# Nanobody edits at a charged surface of mouse Tldc2

The site considered here on mouse TLD domain-containing protein 2 (Tldc2) mixes arginines and acidic residues with a few aromatic and aliphatic side chains. Covering such a surface strips water from charged groups, and a binder must make up for that cost. All structures are computed, and every effect on binding is judged from a prediction model's assessment of the interface, not measured.

Target sequence: MEDTLSGEEGEEEEEEEPAPAPAPQDPVEPQLTEASQVLGASEIKQLSLHLPPRVTGHPWSLVFCTSRDGFSLRRLYRQMEGHSGPVLLLLRDQDGQMFGAFSSSAIRLSKGFYGTGETFLFSFSPQLKVFKWTGHNSFFVKGDLDSLMMGSGSGQFGLWLDGDLYHGGSYPCATFNNEVLARREQFCIKELEAWVLS

Starting nanobody sequence: EVQLLESGGGEVQPGGSLRLSCAASGFTFDDYAISWYRQAPGKQREWVSTIYSGGSTNYAESVKGRFTISRDNAKNTLYLQMSSLRAEDTAVYYCATDEWDSSGEYFDYWGQGTLVTVKP

In silico complex, binder last:
């Protein structure tokens, strides 16, 4: 028959808060040496929260922009000389979409892929999405005279830019498991900026 | 040796027009993108327009609809037709091209510039 034990309860008020408090606040707005033509203050603040700790507090220095320096990948490589990185590439396309990449090191001509897993892609559609390294390969950045590629796998690039910095493409790739960064896989660049965060 | 020589600058009234020329020599003109830049006194140089080897063109927003870039490959000459000129178009105008060679060296070629003054 019969032996029943009721469970006792002891309810503790040790439950965690419904949402954790934000991490201790650094000044969350980075110092830019000049105004960006791609991102506004809100976007800059959102993106800065995803940057690796080693760049927190460093000013962003504009080293290349298409409206000043022209639509030329070769000139981008030239303006990158003497800089070790890290770099933010900020793009606005002709449809007004904002997207880009963080590179762990300077953008340069290379024979193969280089960089580290700190590298990521991002888009604002309209909410910020960050696509971090998956660990599936190490195809972070490759710089050719006539194209710049970031992220690869299965013959597709996460971000691809032509030598004129006018046409580009974005496909999901194994490196970042990203979504298409622009509205469509093919896009035309309205403005590109390269910022060094040292 | 690569040479780029601008001409056609001068003084003009607001709303006026000028045509700039850039005579090129010392390279295979047809194979290169060539651009116009400008620099107003005390300002950073800014990009104005590019014509690519395939003939497509691109313009800074501040000049779209007012300036037209063109090239004559038979004469190795780049042109900039400027119309509806404004005071803020006052600058020294440069033509420029560049390349990275197969050994990884960068070559940056600029003309000496031609002055455009839009009188108030």
């Amino acid at each position: 028959m019969e032996d029943t034990l009721s469970g006792e309860e002891g309810e503790e008020e040790e439950e965690e808060e419904p949402a954790p408090a934000p991490a201790p606040q650094d000044p969350v707005e980075p110092q830019l040496t000049e105004a960006s033509q791609v991102l506004g203050a809100s976007e800059i603040k959102q993106l800065s929260l995803h940057l690796p700790p080693r760049v927190t507090g460093h000013p962003w220095s504009l080293v290349f922009c298409t409206s000043r320096d022209g639509f030329s990948l070769r000139r981008l490589y030239r303006q990158m000389e003497g800089h070790s990185g890290p770099v933010l590439l900020l793009l606005r396309d002709q449809d007004g979409q904002m997207f880009g990449a963080f590179s762990s090191s300077a953008i340069r001509l290379s024979k193969g892929f280089y960089g580290t897993g700190e590298t990521f892609l991002f888009s604002f559609s309209p909410q910020l999405k960050v696509f971090k390294w998956t660990g599936h390969n190490s195809f972070f950045v490759k710089g050719d005279l006539d194209s710049l590629m970031m992220g690869s796998g299965s013959g597709q690039f996460g971000l691809w830019l032509d030598g004129d910095l006018y046409h580009g493409g974005s496909y999901p790739c194994a490196t970042f498991n990203n979504e298409v960064l622009a509205r469509r896989e093919q896009f035309c660049i309205k403005e590109l900026e390269a910022w060094v965060l040292s | 040796e690569v040479q780029l020589l601008e001409s056609g600058g001068g003084e003009v009234q607001p709303g006026g027009s000028l045509r700039l020329s850039c005579a090129a020599s010392g390279f295979t003109f047809d194979d290169y993108a060539i651009s116009w830049y400008r620099q107003a006194p005390g300002k950073q140089r800014e990009w104005v327009s590019t014509i690519y080897s395939g003939g497509s063109t691109n313009y800074a927003e501040s000049v779209k609809g007012r300036f037209t870039i063109s090239r004559d490959n038979a004469k190795n000459t780049l042109y900039l037709q400027m119309s509806s000129l404004r005071a803020e178009d006052t600058a020294v105008y440069y033509c420029a091209t560049d390349e990275w060679d197969s050994s990884g060296e960068y070559f940056d070629y600029w003309g000496q510039g031609t002055l455009v003054t839009v009188k108030p």

Residues are numbered sequentially along each chain, not by an antibody scheme. Each step edits the baseline, meaning the best design so far. The starting nanobody has no reliable predicted placement on the target.

## 1. Tyr52→Arg + Asp108→Trp

Binder Tyr52 lies in CDR2 and Asp108 in CDR3, and neither has assignable contacts. The pair of edits is disfavored by the calculation and is dropped. It makes the binder more positive, which may suit an arginine-rich site poorly, but the placement remains too uncertain to support an explanation.

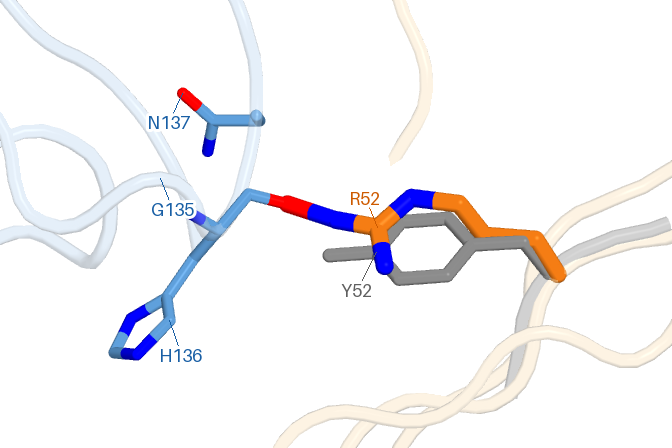
Tyr52→Arg near target Gly135, His136 and Asn137 (blue), with the old binder laid onto the new pose, the old side chain in gray and the new one in orange. Each close-up shows one of several predicted models, with close polar atoms joined by dashes; the text counts only contacts that most of the models share.

## 2. Glu105→Lys + Tyr106→Trp

These edits reverse a charge and enlarge an aromatic ring at adjacent CDR3 positions, both without defined contacts. The result is a predicted loss, so the baseline stands. The variant also lacks a dependable pose, leaving the cause unknown.

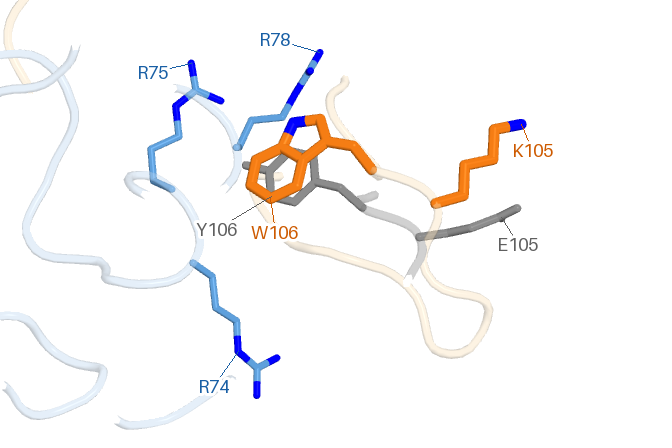
Glu105→Lys + Tyr106→Trp, shown with target Arg74, Arg75 and Arg78.

## 3. Asp30→Ser + Ser35→His + Tyr106→Trp

The larger CDR3 ring now accompanies CDR1 edits that remove a carboxylate and add an imidazole. None of the old residues has an identifiable partner. Predicted binding is essentially unchanged, and the edits are not retained. The binder still settles into no clear orientation.

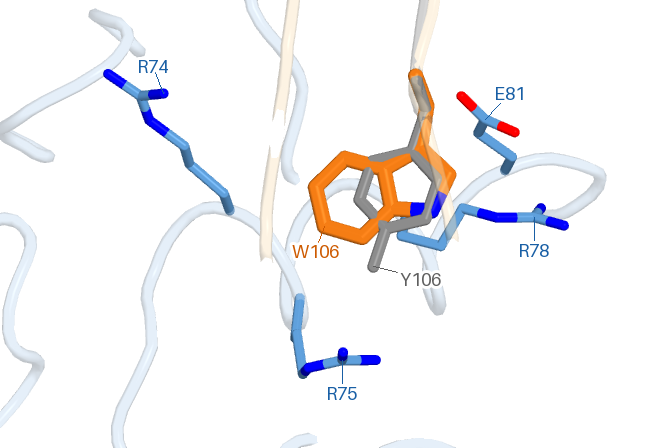
Tyr106→Trp, shown with target Arg74, Arg75, Arg78 and Glu81.

## 4. Asp30→Ser + Ala33→Glu + Ser35→His + Tyr106→Trp

This step repeats the previous set and also replaces CDR1 Ala33, likewise without defined contacts, with glutamate. Predicted binding is far stronger, and the variant becomes the baseline.

A defined interface appears. Binder Glu33 hydrogen-bonds to target Ser72, and binder His35 rests against target Arg75. Binder Trp106 lies along a helical stretch of the target, touching Arg74, Tyr77, Arg78 and Glu81, while binder Ser30 makes no consistent contact. Only Ala33→Glu separates this variant from step 3, so it is decisive in this background, although it may need the other edits. Its carboxylate plausibly fixes the orientation by reaching a hydroxyl that alanine cannot engage.

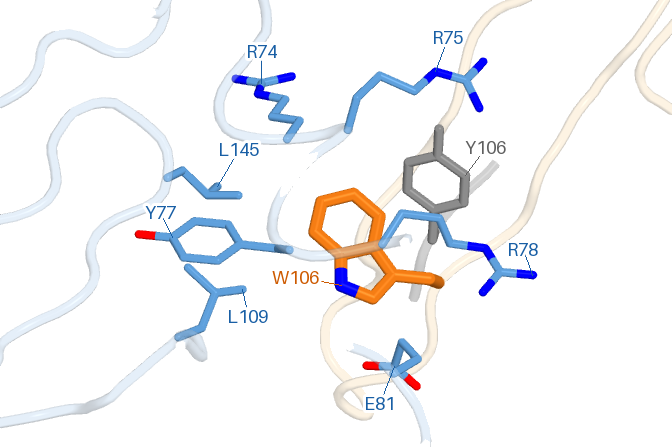
Tyr106→Trp, shown with target Arg74, Arg75, Tyr77, Arg78, Glu81, Leu109 and Leu145.

## 5. Ala96→Trp + Trp106→Thr + Asp108→His

In the baseline CDR3, Ala96 has no regular partner, Trp106 covers the target helix, and Asp108 forms salt bridges with target Arg75 and Arg78. The combination is predicted to be severely damaging and is discarded.

Binder Trp96 meets target Arg75, and binder Thr106 touches and hydrogen-bonds to target Arg78. Binder His108 only grazes Arg78, and the salt bridges from this position vanish. Binder Asp98 switches its salt bridge from Arg75 to Arg78, while binder Arg45 comes close to the like-charged Arg75. Poorer charge pairing is a likely cause, but no single edit can be blamed.

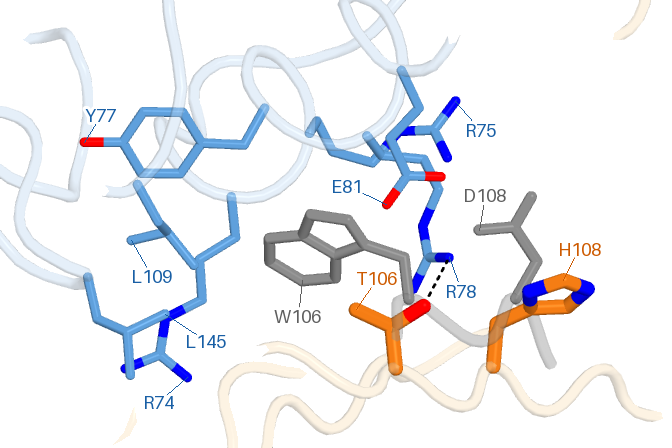
Trp106→Thr + Asp108→His, shown with target residues including Arg74, Arg75, Tyr77 and Arg78.

## 6. His35→Ser + Trp100→Tyr + Trp106→Phe + Phe107→Thr

Binder His35 touches target Arg75. In CDR3, Trp100 contacts target Leu109 and Leu145, Trp106 sits on the helix, and Phe107 has no stable contact. The calculation slightly favors this set, which is carried forward.

Ser35 gives up the Arg75 contact, Tyr100 keeps the leucines, and Thr107 brushes target Arg78. Phe106 retains the helix contacts, also reaches the leucines, and forms a backbone hydrogen bond to target Glu81. Smaller side chains may let the loop seat a little better, though their individual effects are not separated.

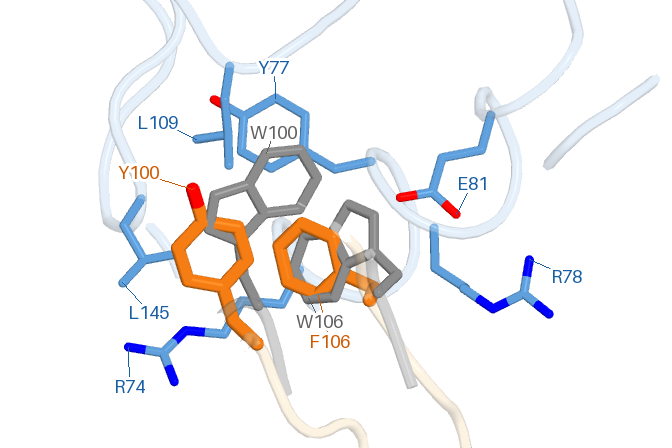
Trp100→Tyr + Trp106→Phe, shown with target Arg74, Tyr77, Arg78, Glu81, Leu109 and Leu145.

## 7. Asp98→Glu

Asp98 in CDR3 lies against target Arg75 and forms a salt bridge with it. Lengthening this side chain by one methylene gives a slight predicted loss, so aspartate stays. Glu98 preserves the salt bridge and additionally touches target Arg78, so the contacts do not explain the result. Ordering a more flexible side chain may carry a small cost.

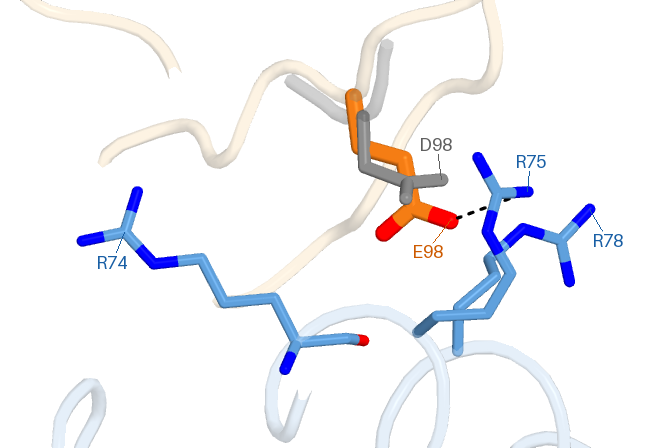
Asp98→Glu, shown with target Arg74, Arg75 and Arg78.

## 8. Glu105→Lys

Glu105 in CDR3 sits near target Glu81, which has the same charge. Reversing the binder's charge is predicted to be tolerated, with no advantage, and the baseline is kept. Lys105 makes only marginal contact with Glu81 and forms no salt bridge, although hydrogen bonds involving backbone atoms appear elsewhere. Water may screen these charges enough that their sign matters little.

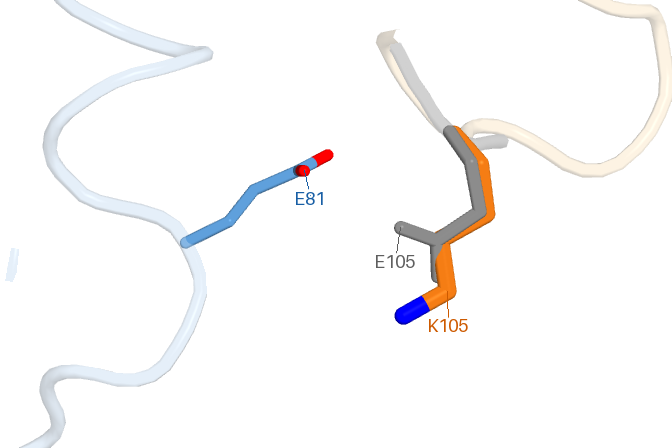
Glu105→Lys, shown with target Glu81.

## 9. Glu33→Asn

This edit puts a shorter, neutral amide in place of the CDR1 carboxylate that hydrogen-bonds to target Ser72. Predicted binding is weaker, and Glu33 is retained.

Asn33 has no persistent contact. Despite some new contacts elsewhere, binder Asp98 loses its salt bridge to target Arg75, and binder Phe106 loses its contact with target Tyr77 and its hydrogen bond to Glu81. Together with step 4, this suggests that the reach or charge of glutamate helps align the wider interface.

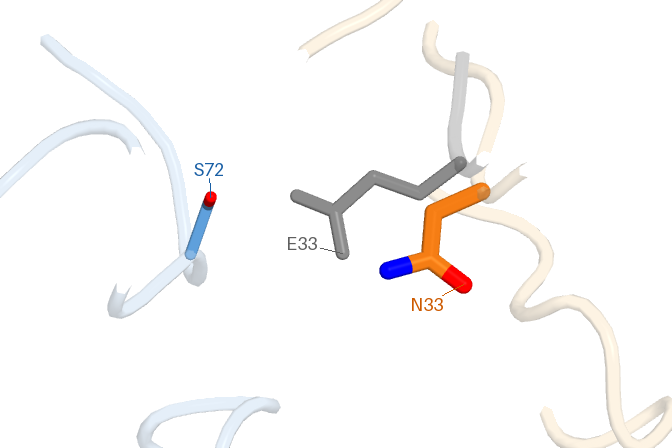
Glu33→Asn, shown with target Ser72.

## 10. Ser35→His + Thr97→Val + Phe106→Trp

Ser35 in CDR1 and Thr97 in CDR3 make no lasting contact, whereas binder Phe106 spans the target's helix and leucines. The edits yield a small predicted gain and define the new baseline.

His35 regains target Arg75, and Val97 still has no partner. Trp106 covers the same residues as phenylalanine but lacks the backbone hydrogen bond. Binder Asp108 now also presses against target Arg78, while binder Tyr100 releases target Leu145. Closer packing around the arginines could account for the gain, which belongs to the set as a whole.

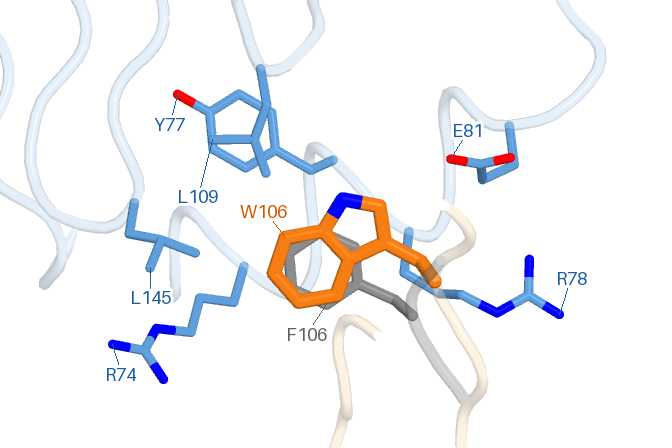
Phe106→Trp, shown with target Arg74, Tyr77, Arg78, Glu81, Leu109 and Leu145.

## 11. Trp106→Val

Binder Trp106 contacts target Arg74, Tyr77, Arg78, Glu81, Leu109 and Leu145. Substituting the much smaller valine leaves predicted binding about the same, and the baseline keeps tryptophan.

Val106 only skims this patch. Meanwhile, binder Tyr100 shifts from target Leu109 to Arg74 and Leu145, and binder Gln44 gains a hydrogen bond to target Arg68. These adjustments may compensate for the missing ring. A residue with extensive contacts is therefore not necessarily indispensable.

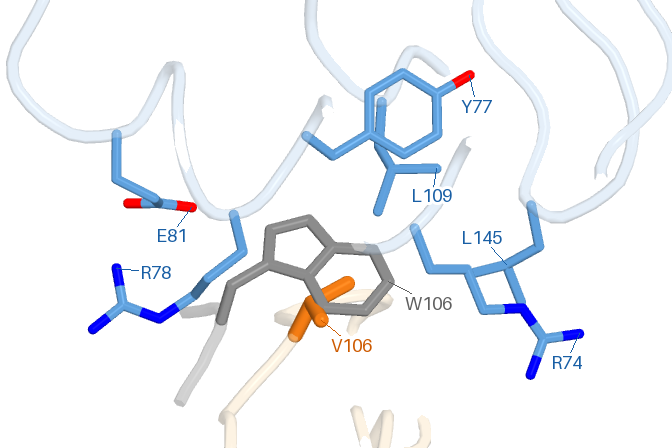
Trp106→Val, shown with target Arg74, Tyr77, Arg78, Glu81, Leu109 and Leu145.

## 12. Glu105→Lys

In the current baseline, binder Glu105 is just within reach of target Glu81. The charge reversal is again neutral in the calculation and is not adopted. Lys105 remains peripheral, which probably limits its influence, and a new backbone hydrogen bond from binder Trp106 to Glu81 brings no evident benefit.

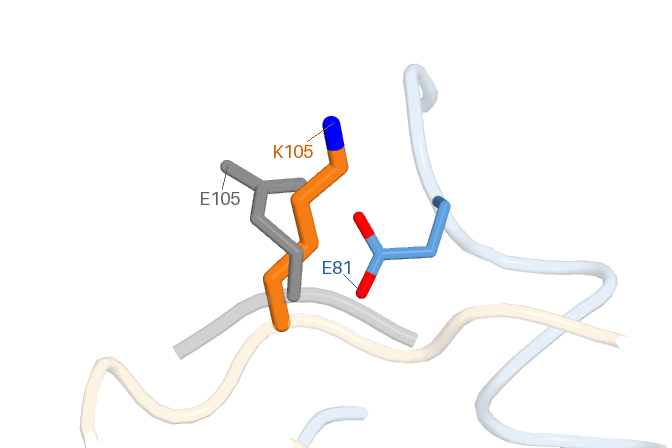
Glu105→Lys, drawn beside target Glu81.

## 13. Asp98→Tyr

A neutral aromatic side chain replaces the CDR3 aspartate that pairs with target Arg75. The edit is predicted to be damaging and is rejected.

Tyr98 still lies against Arg75 but cannot form a salt bridge. Binder Tyr37 also loses its hydrogen bond to that arginine, and binder Gln44 and Asp108 lose packing against target Arg68 and Arg78, respectively. Read alongside step 7, this suggests that position 98 prefers a negative charge on a compact side chain.

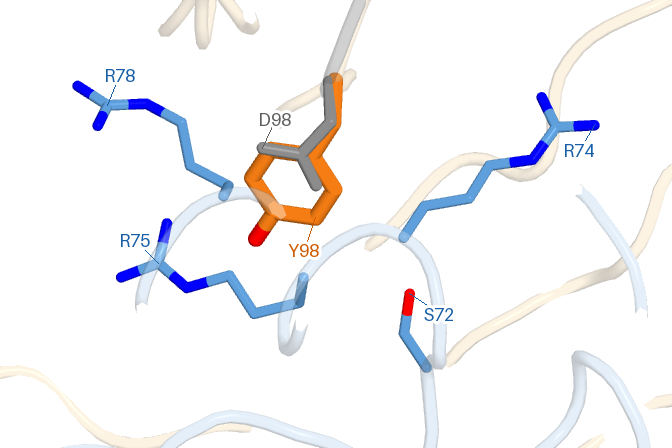
Asp98→Tyr, shown with target Ser72, Arg74, Arg75 and Arg78.

## 14. Val97→Thr + Glu105→Thr

In CDR3, Val97 has no sustained contact and Glu105 scarcely meets target Glu81. Threonine at both positions produces neither a clear predicted gain nor a loss, so the baseline is unchanged. The contacts stay equally sparse, consistent with a minor role for both side chains.

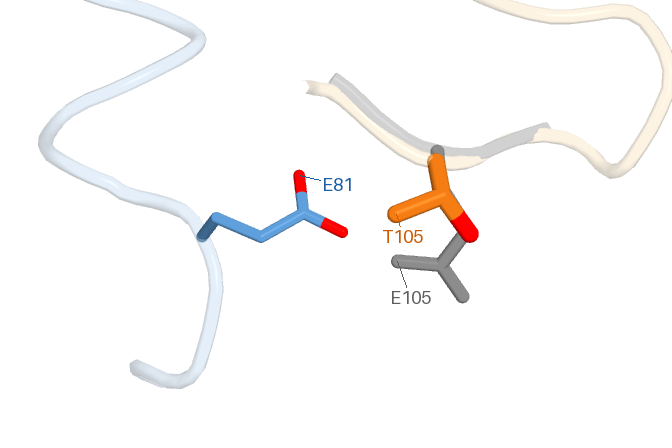
Glu105→Thr, shown with target Glu81.

## The resulting design and what the predictions favor

The best design is the one from step 10, with a confidently modelled interface and far stronger predicted binding than the start. It carries Asp30→Ser + Ala33→Glu + Ser35→His + Thr97→Val + Trp100→Tyr + Tyr106→Trp + Phe107→Thr.

Final sequence: EVQLLESGGGEVQPGGSLRLSCAASGFTFSDYEIHWYRQAPGKQREWVSTIYSGGSTNYAESVKGRFTISRDNAKNTLYLQMSSLRAEDTAVYYCAVDEYDSSGEWTDYWGQGTLVTVKP

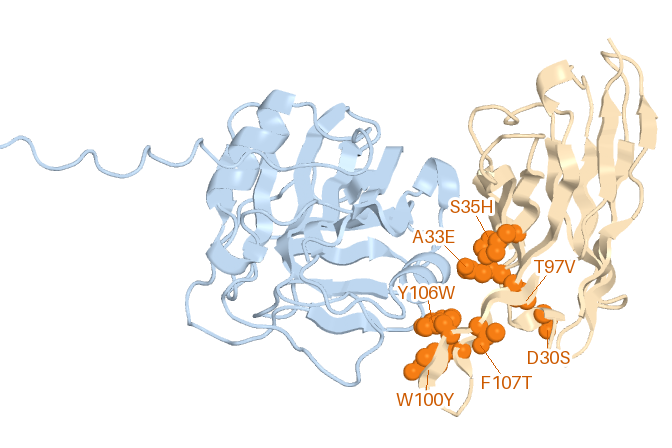
The final complex, with the target in pale blue, the binder in pale orange and side chains that differ from the start as orange spheres.

The predictions chiefly favor well-placed acidic side chains on the binder: Glu33 facing target Ser72, and Asp98 paired with target Arg75. Binder Asp108 bridges target Arg75 and Arg78 and appears worth keeping, though it is never edited alone.

Unchanged binder residues complete the modelled interface. In the framework, Tyr37 engages target Asp69 and Arg75, Gln44 touches target Arg68, and Trp47 lies along target Arg68 to Phe71. In CDR2, Tyr52 hydrogen-bonds to the backbone of target Phe71 and rests on target Asp164.

Ring-bearing side chains at binder positions 35, 100 and 106 fit against the target's helix and leucines, but the preference seems loose, and valine is tolerated at 106. Positions 97 and 105 appear permissive. The predictions argue against a short neutral residue at 33, a longer or uncharged one at 98, and combined edits that disrupt the carboxylate pairing with target Arg75 and Arg78.